# Designing a minibinder for a MarR family regulator

How can a small protein grip a surface where acidic side chains sit among arginines and hydrophobic patches? Covering a charge costs it contact with water, and approaching one charge can mean crowding another. This is the problem posed by the target, a bacterial DNA-binding transcriptional regulator of the MarR family.

Target sequence: MGETTAPTPITQPTETRWLDDVEMRAWRSYVETQADLNTAIEADLRPTGLSLGDYQVLVFLSEAPDQRLRMCDLADDLQLSPSGLTRRLDGIVRRGWVERVGSDDDRRVMLAALTPEGRATLECAAPTHVDSVRRRLVDLLDEDELATLATIFDKVRTALDDA

Starting binder, 88 residues: SSLAESEERLRALKRELEATLRRVAEGAPPEAAAALFRATEEAYEKVDRKLRRTGDGRRAERQLRKQFRRLVRAFRWENGPEFRKFVL

Co-folded model of the target and the binder:
């Protein structure tokens, strides 16, 4: 019993509010720039030997209590499926940066734990990433622009969390 | 305690942290906010450790945990260089 034809998403026939010129410019700027910026940041990080995904795993773990997180929570933070996280972690674990450990409270619950080698690797790569973020975004903006950028995304984030 | 009680506990802790962040934004002394934050984080860890015993949890619970972690990071970024670790 499959969906044979999905109806058009429910928009009232006369109520599609197409973007005006200002709205479209803002939207296109965000979408296109975000994609190009991510690509540039990833390329800048490659000489460290880390992909951006690897780097982000290490950062999230470094910020977690006891430098460990439940697998599902790490996947959620990275916006990965369970299988996507497993694939990402397999390489990182093989390199000795993260290990899988059982929870003290329930051995069936698996945690990802940052190893001393993983933390050292993160510390070595971090200056490169900071420099990249500065060159690509932060140093291009003045203080008022940075504050406005944060305010804009705070509004969007709040609406998403409230949904 | 039941999963429902743990979810209610998480919601209460999240609200407590949000209130702390608002007070800091409004000029509350950082030391008082830091002490409250640490107490809230510790309480959260106890609840979270208990919740680990029930596997991954429901979607609503996972969203609360994600939102809580984001608030913890925001607090650390805003309230002292010694808590700031790495650019994401």
């Amino acid at each position: 019993m499959g969906e044979t034809t999905a109806p058009t998403p429910i928009t009232q026939p006369t109520e599609t509010r197409w973007l005006d010129d200002v709205e479209m410019r803002a939207w296109r700027s965000y979408v296109e720039t975000q994609a190009d910026l991510n690509t540039a940041i990833e390329a800048d990080l490659r000489p460290t030997g880390l992909s951006l995904g690897d780097y982000q795993v290490l950062v999230f773990l470094s910020e977690a209590p006891d430098q460990r997180l439940r697998m599902c929570d790490l996947a959620d933070d990275l916006q990965l499926s369970p299988s996507g996280l497993t694939r990402r972690l397999d390489g990182i674990v093989r390199r000795g940066w993260v290990e899988r450990v059982g929870s003290d409270d329930d051995r069936r619950v698996m945690l990802a734990a940052l190893t001393p080698e993983g933390r050292a690797t993160l510390e070595c790569a971090a200056p490169t990433h900071v420099d990249s973020v500065r060159r690509r975004l932060v140093d291009l903006l003045d203080e008022d622009e940075l504050a406005t950028l944060a305010t804009i995304f705070d509004k969007v984030r709040t609406a998403l969390d409230d949904a | 305690s039941s999963l429902a009680e743990s979810e209610e506990r998480l919601r209460a802790l999240k609200r407590e942290l949000e209130a702390t962040l608002r007070r800091v934004a409004e000029g509350a002394p950082p030391e008082a906010a830091a002490a409250l934050f640490r107490a809230t984080e510790e309480a959260y860890e106890k609840v979270d450790r208990k919740l680990r015993r029930t596997g991954d949890g429901r979607r609503a619970e996972r969203q609360l945990r994600k939102q809580f972690r984001r608030l913890v990071r925001a607090f650390r970024w805003e309230n002292g260089p010694e808590f700031r670790k790495f650019v994401l």

All structures and binding effects here are computed rather than measured, and may be mistaken. Each trial mutates the incumbent, the best design so far, and its mutations carry forward only if the variant becomes the new incumbent.

## Helix 3 and the neighboring helices

Trial 1. How would R69H change the interaction with the target?

Result: It is predicted to weaken it. On binder helix 3, R69 forms salt bridges with target D73 and D77 and a hydrogen bond to the D73 backbone. Histidine still touches D73 and hydrogen-bonds to D77, but it is shorter and mostly neutral. The lost salt bridges probably explain the decline.

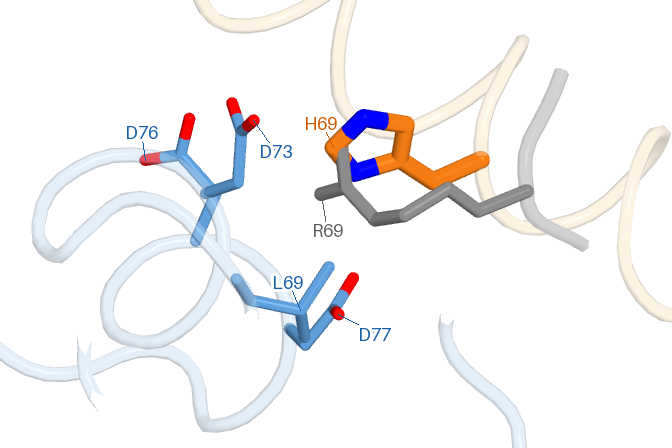
R69H near target L69, D73, D76 and D77, with the old side chain gray, the new one orange and target residues blue. In every panel, a dashed line is a polar contact in that particular model; the description keeps to bonds found in a majority of the models.

Trial 2. Does combining T20V and R70Q make this a weaker binder?

Result: No, a stronger one is predicted, and it becomes the incumbent. Binder R70, on helix 3, lies against target R157, whereas neutral glutamine makes no lasting contact. Binder position 20, on helix 1, has no stable target contact before or after. Relief of charge repulsion is a plausible cause, but neither mutation is tested alone.

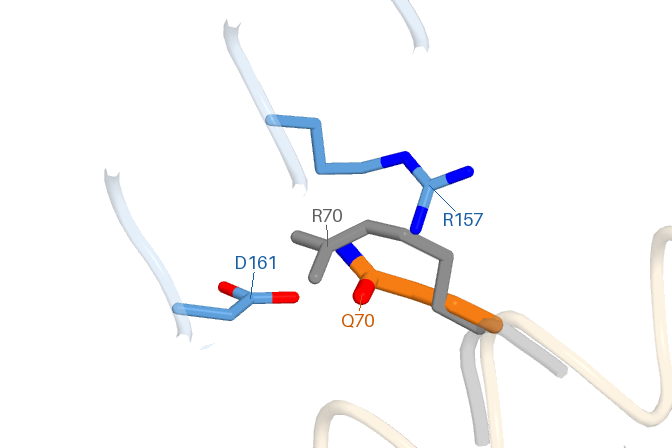
Binder R70Q with target R157 and D161.

Trial 3. Is L51N a good idea or a bad idea for binding?

Result: A bad idea; predicted binding drops. At this helix 2 position, leucine and asparagine both merely graze target R70, so direct contacts do not explain the loss. Elsewhere, binder D48 comes near the similarly charged target D73, which may contribute.

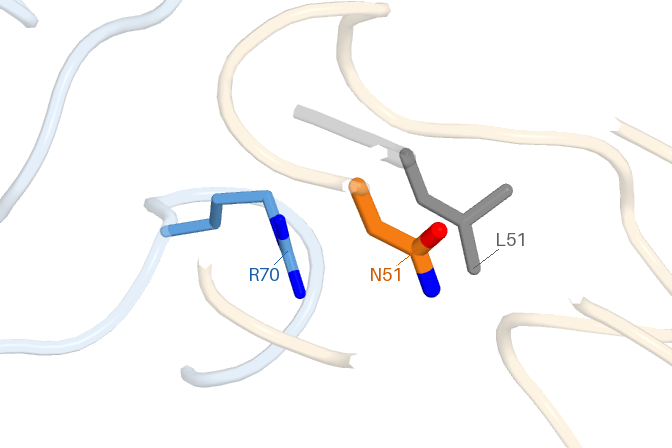
L51N with target R70.

## The charged face of helix 3

Trial 4. True or false: R62K with R65I makes the binder weaker.

Result: True, it is predicted to become far weaker. In the incumbent, binder R62 touches target C72 and pairs with D76, while binder R65 lies against target R70 and pairs with D73. The variant cannot be placed reliably on the target. Lysine keeps its position's charge and isoleucine does not, but their effects cannot be separated here.

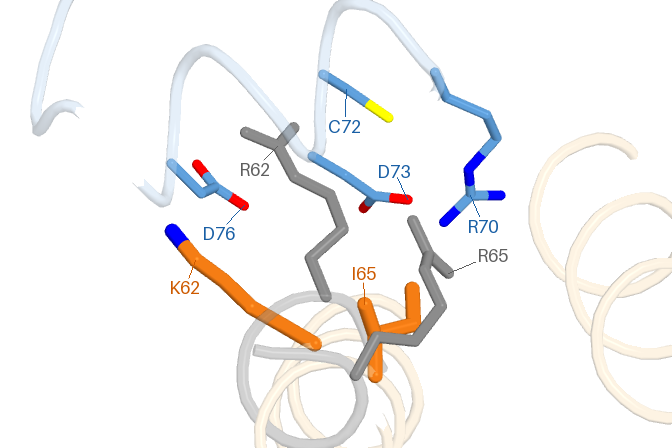
R62K and R65I with target R70, C72, D73 and D76.

Trial 5. Would R69H hurt binding now that the incumbent carries T20V and R70Q?

Result: Yes, it is predicted to hurt badly. Binder R69 still bridges target D73 and D77 in the incumbent, and this time the histidine variant has no dependable binding geometry. Both backgrounds suggest that this acidic pair favors a long, positive side chain.

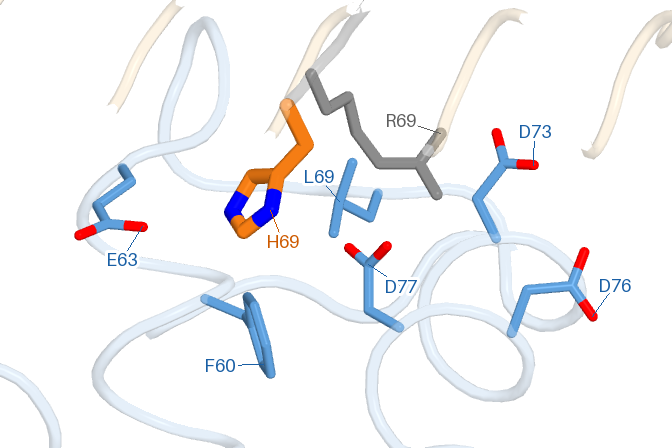
R69H laid onto the incumbent's pose, with target residues including D73, D76 and D77.

Trial 6. Can I order R65F without worrying about losing binding?

Result: No, predicted binding drops sharply, and the arrangement of the complex becomes uncertain. Phenylalanine removes a positive charge beside target R70, but cannot replace the salt bridge to target D73. That attraction seems to outweigh the repulsion, although the ring may also fit poorly.

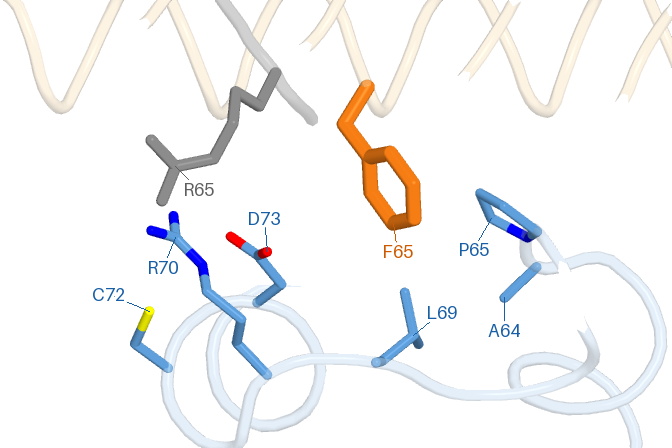
R65F with target residues including R70, C72 and D73.

Trial 7. How would R73S with R76Y change the interaction?

Result: It is expected to weaken it greatly. Binder R73 rests on target F60 and bridges E63 and D77, while binder R76 hydrogen-bonds to the backbone of target E63. No trustworthy pose emerges for the variant. Removing two positive charges beside these acids is probably costly, though each mutation's share is unknown.

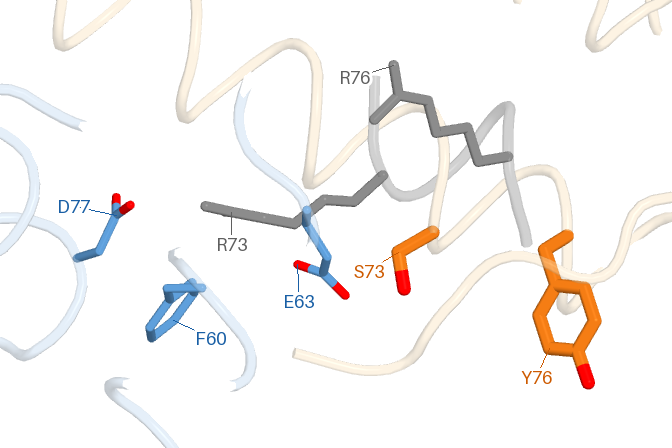
R73S and R76Y laid onto the incumbent's pose, with target F60, E63 and D77.

## Around target R70 and C72

Trial 8. Does R49T make this a weaker binder?

Result: Yes, much weaker in the prediction. On binder helix 2, R49 leans on target D105. Threonine instead hydrogen-bonds to target R70, and the binder shifts. Binder R53 gains a salt bridge to target D106, but binder D48 and G55 lose backbone hydrogen bonds to target R70. The new contacts apparently fail to compensate.

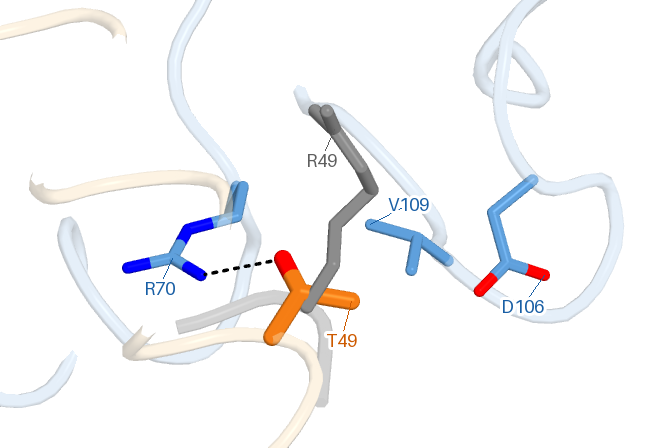
R49T with target R70, D106 and V109, the old binder laid onto the new pose.

Trial 9. G55A: good idea or bad idea for binding?

Result: Bad idea; computed binding falls steeply. Binder G55, in the loop between helices 2 and 3, makes a backbone hydrogen bond to target R70 that alanine loses. Neighboring binder D56 also leaves target C72. Glycine allows backbone angles that alanine disfavors, and this loop may need them.

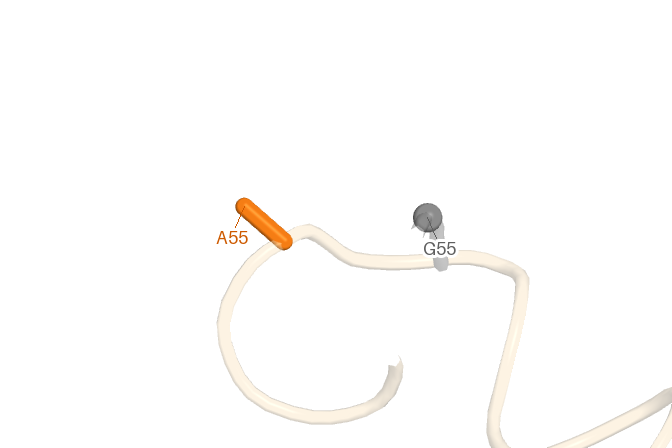
G55A, with the old binder laid onto the new pose.

Trial 10. True or false: R62T makes the binder weaker.

Result: True, it is modelled as far weaker, with no convincing placement on the target. Short, neutral threonine probably cannot replace the arginine's packing against target C72, and it has no charge to pair with target D76.

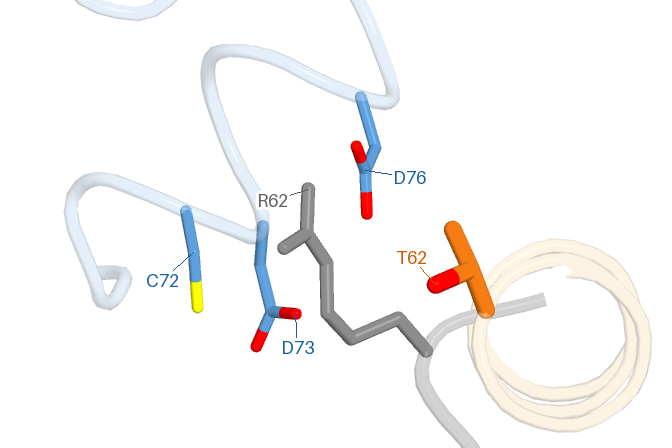
R62T with target C72, D73 and D76.

Trial 11. Would D48Q with R62N hurt how the binder sticks?

Result: Yes, it is predicted to hurt severely. The incumbent pairs binder D48 with target R70 and binder R62 with target D76. Neutral amides can form neither salt bridge, a likely cause, but the variant's pose is unresolved and neither mutation is isolated.

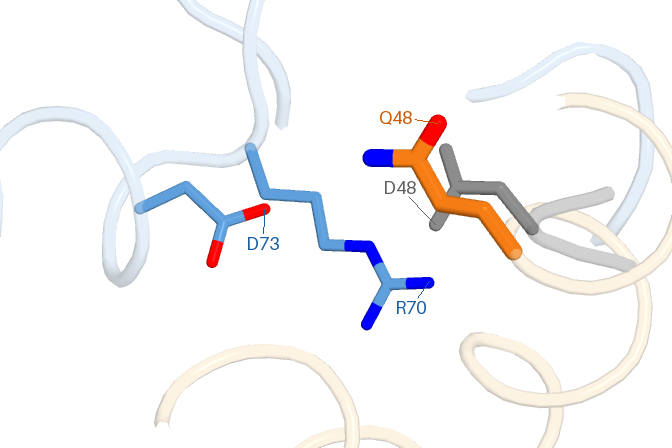
D48Q laid onto the incumbent's pose, with target R70 and D73.

## The tail and the start of helix 3

Trial 12. Can I order E61D with L88N without worrying about losing binding?

Result: No, a large drop is predicted. The binder's terminal L88 nestles against target Q56, V59 and F60. Polar asparagine keeps the backbone hydrogen bond to target H129 but loses that packing. Binder position 61 has no persistent target contact either way, so lost hydrophobic contact is the likelier explanation, although E61D could also unsettle helix 3.

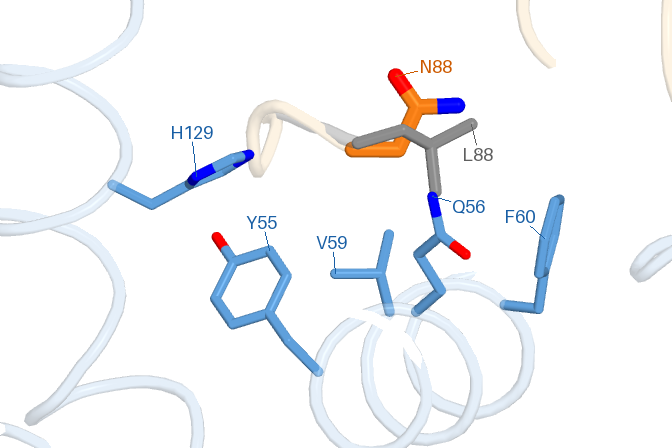
L88N with target Y55, Q56, V59, F60 and H129.

Trial 13. How would R62L change the interaction?

Result: It would greatly weaken the modelled interaction. Leucine still touches target C72 but loses the salt bridge to D76, and binder D48 and G55 lose their backbone hydrogen bonds to target R70. Together with R62T, this suggests that position 62 needs charge as well as packing in this pose.

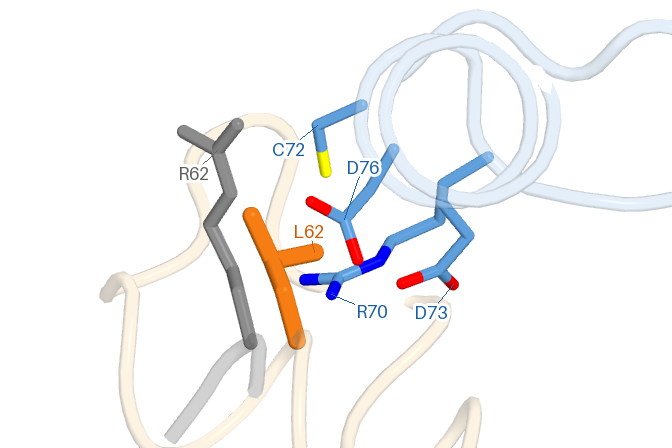
R62L with target R70, C72, D73 and D76.

## Across helices 2 and 3

Trial 14. Does A33R make this a weaker binder?

Result: No, it is predicted to be stronger, and it becomes the incumbent. Neither residue at this helix 2 position holds a target contact, yet the pose shifts. On binder helix 1, V20 and V24 now meet target P65, and R23 pairs with target D66. Binder D48 releases target R70, and binder R49 leaves target D105. The benefit appears indirect, and the contacts do not show why the binder moves.

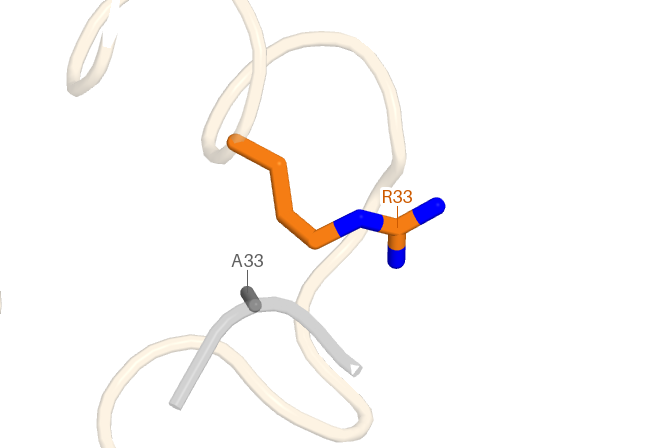
A33R, with the old binder laid onto the new pose.

Trial 15. Is R53T with R65E a good idea or a bad idea for binding?

Result: A bad idea; predicted binding falls a long way. Binder position 53, on helix 2, loses a faint contact with target D162. Binder E65 turns repulsion from target R70 into a salt bridge, but puts negative charge near target D73. That conflict may dominate, though R53T could contribute.

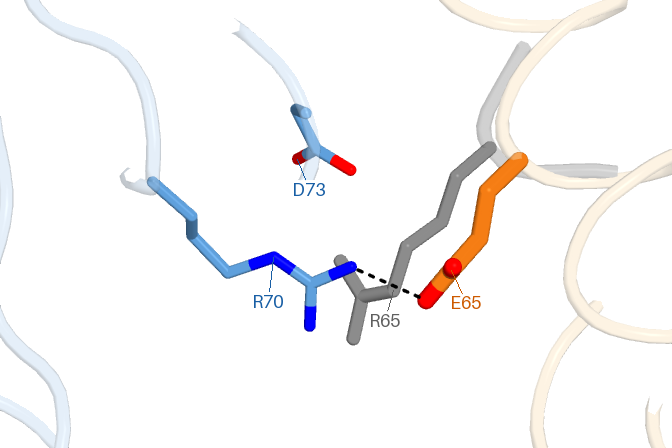
R65E with target R70 and D73.

## The whole interface

The best design carries T20V, A33R and R70Q. It is predicted to bind far better than the start, with a confidently modelled interface.

Final sequence: SSLAESEERLRALKRELEAVLRRVAEGAPPEARAALFRATEEAYEKVDRKLRRTGDGRRAERQLRKQFRQLVRAFRWENGPEFRKFVL

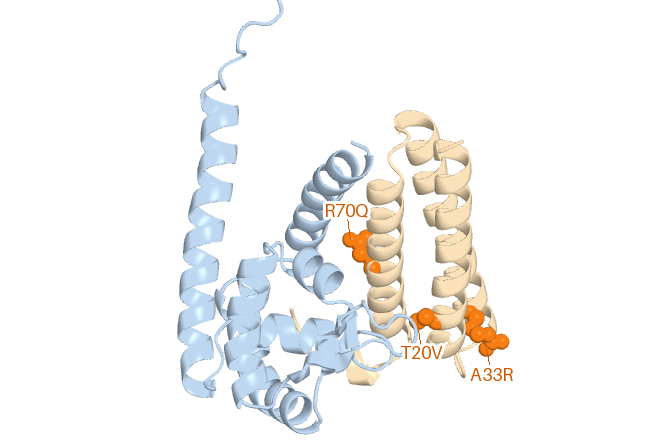
The final complex, with the target pale blue, the binder pale orange and side chains that differ from the start as orange spheres.

The predictions favor long, positive side chains on binder helix 3. R69 and R73 together engage target E63, D73, D76 and D77, while binder R76 hydrogen-bonds to the target backbone. Every variant replacing binder R65 fares worse, despite that arginine's proximity to target R70.

They also favor a hydrophobic tail, with binder F86, V87 and L88 covering the surface around target V59, F60, L122 and V130. The final pose adds binder valines 20 and 24 against target P65 and binder R23 opposite target D66. Binder R49, G55 and R62 matter in the earlier pose but lack steady contacts in the final one, so keeping them is a cautious choice.

The predictions argue against removing positive charges that face the target's acids, making binder L51 or the tail leucine polar and, more tentatively, placing positive charge beside target R157.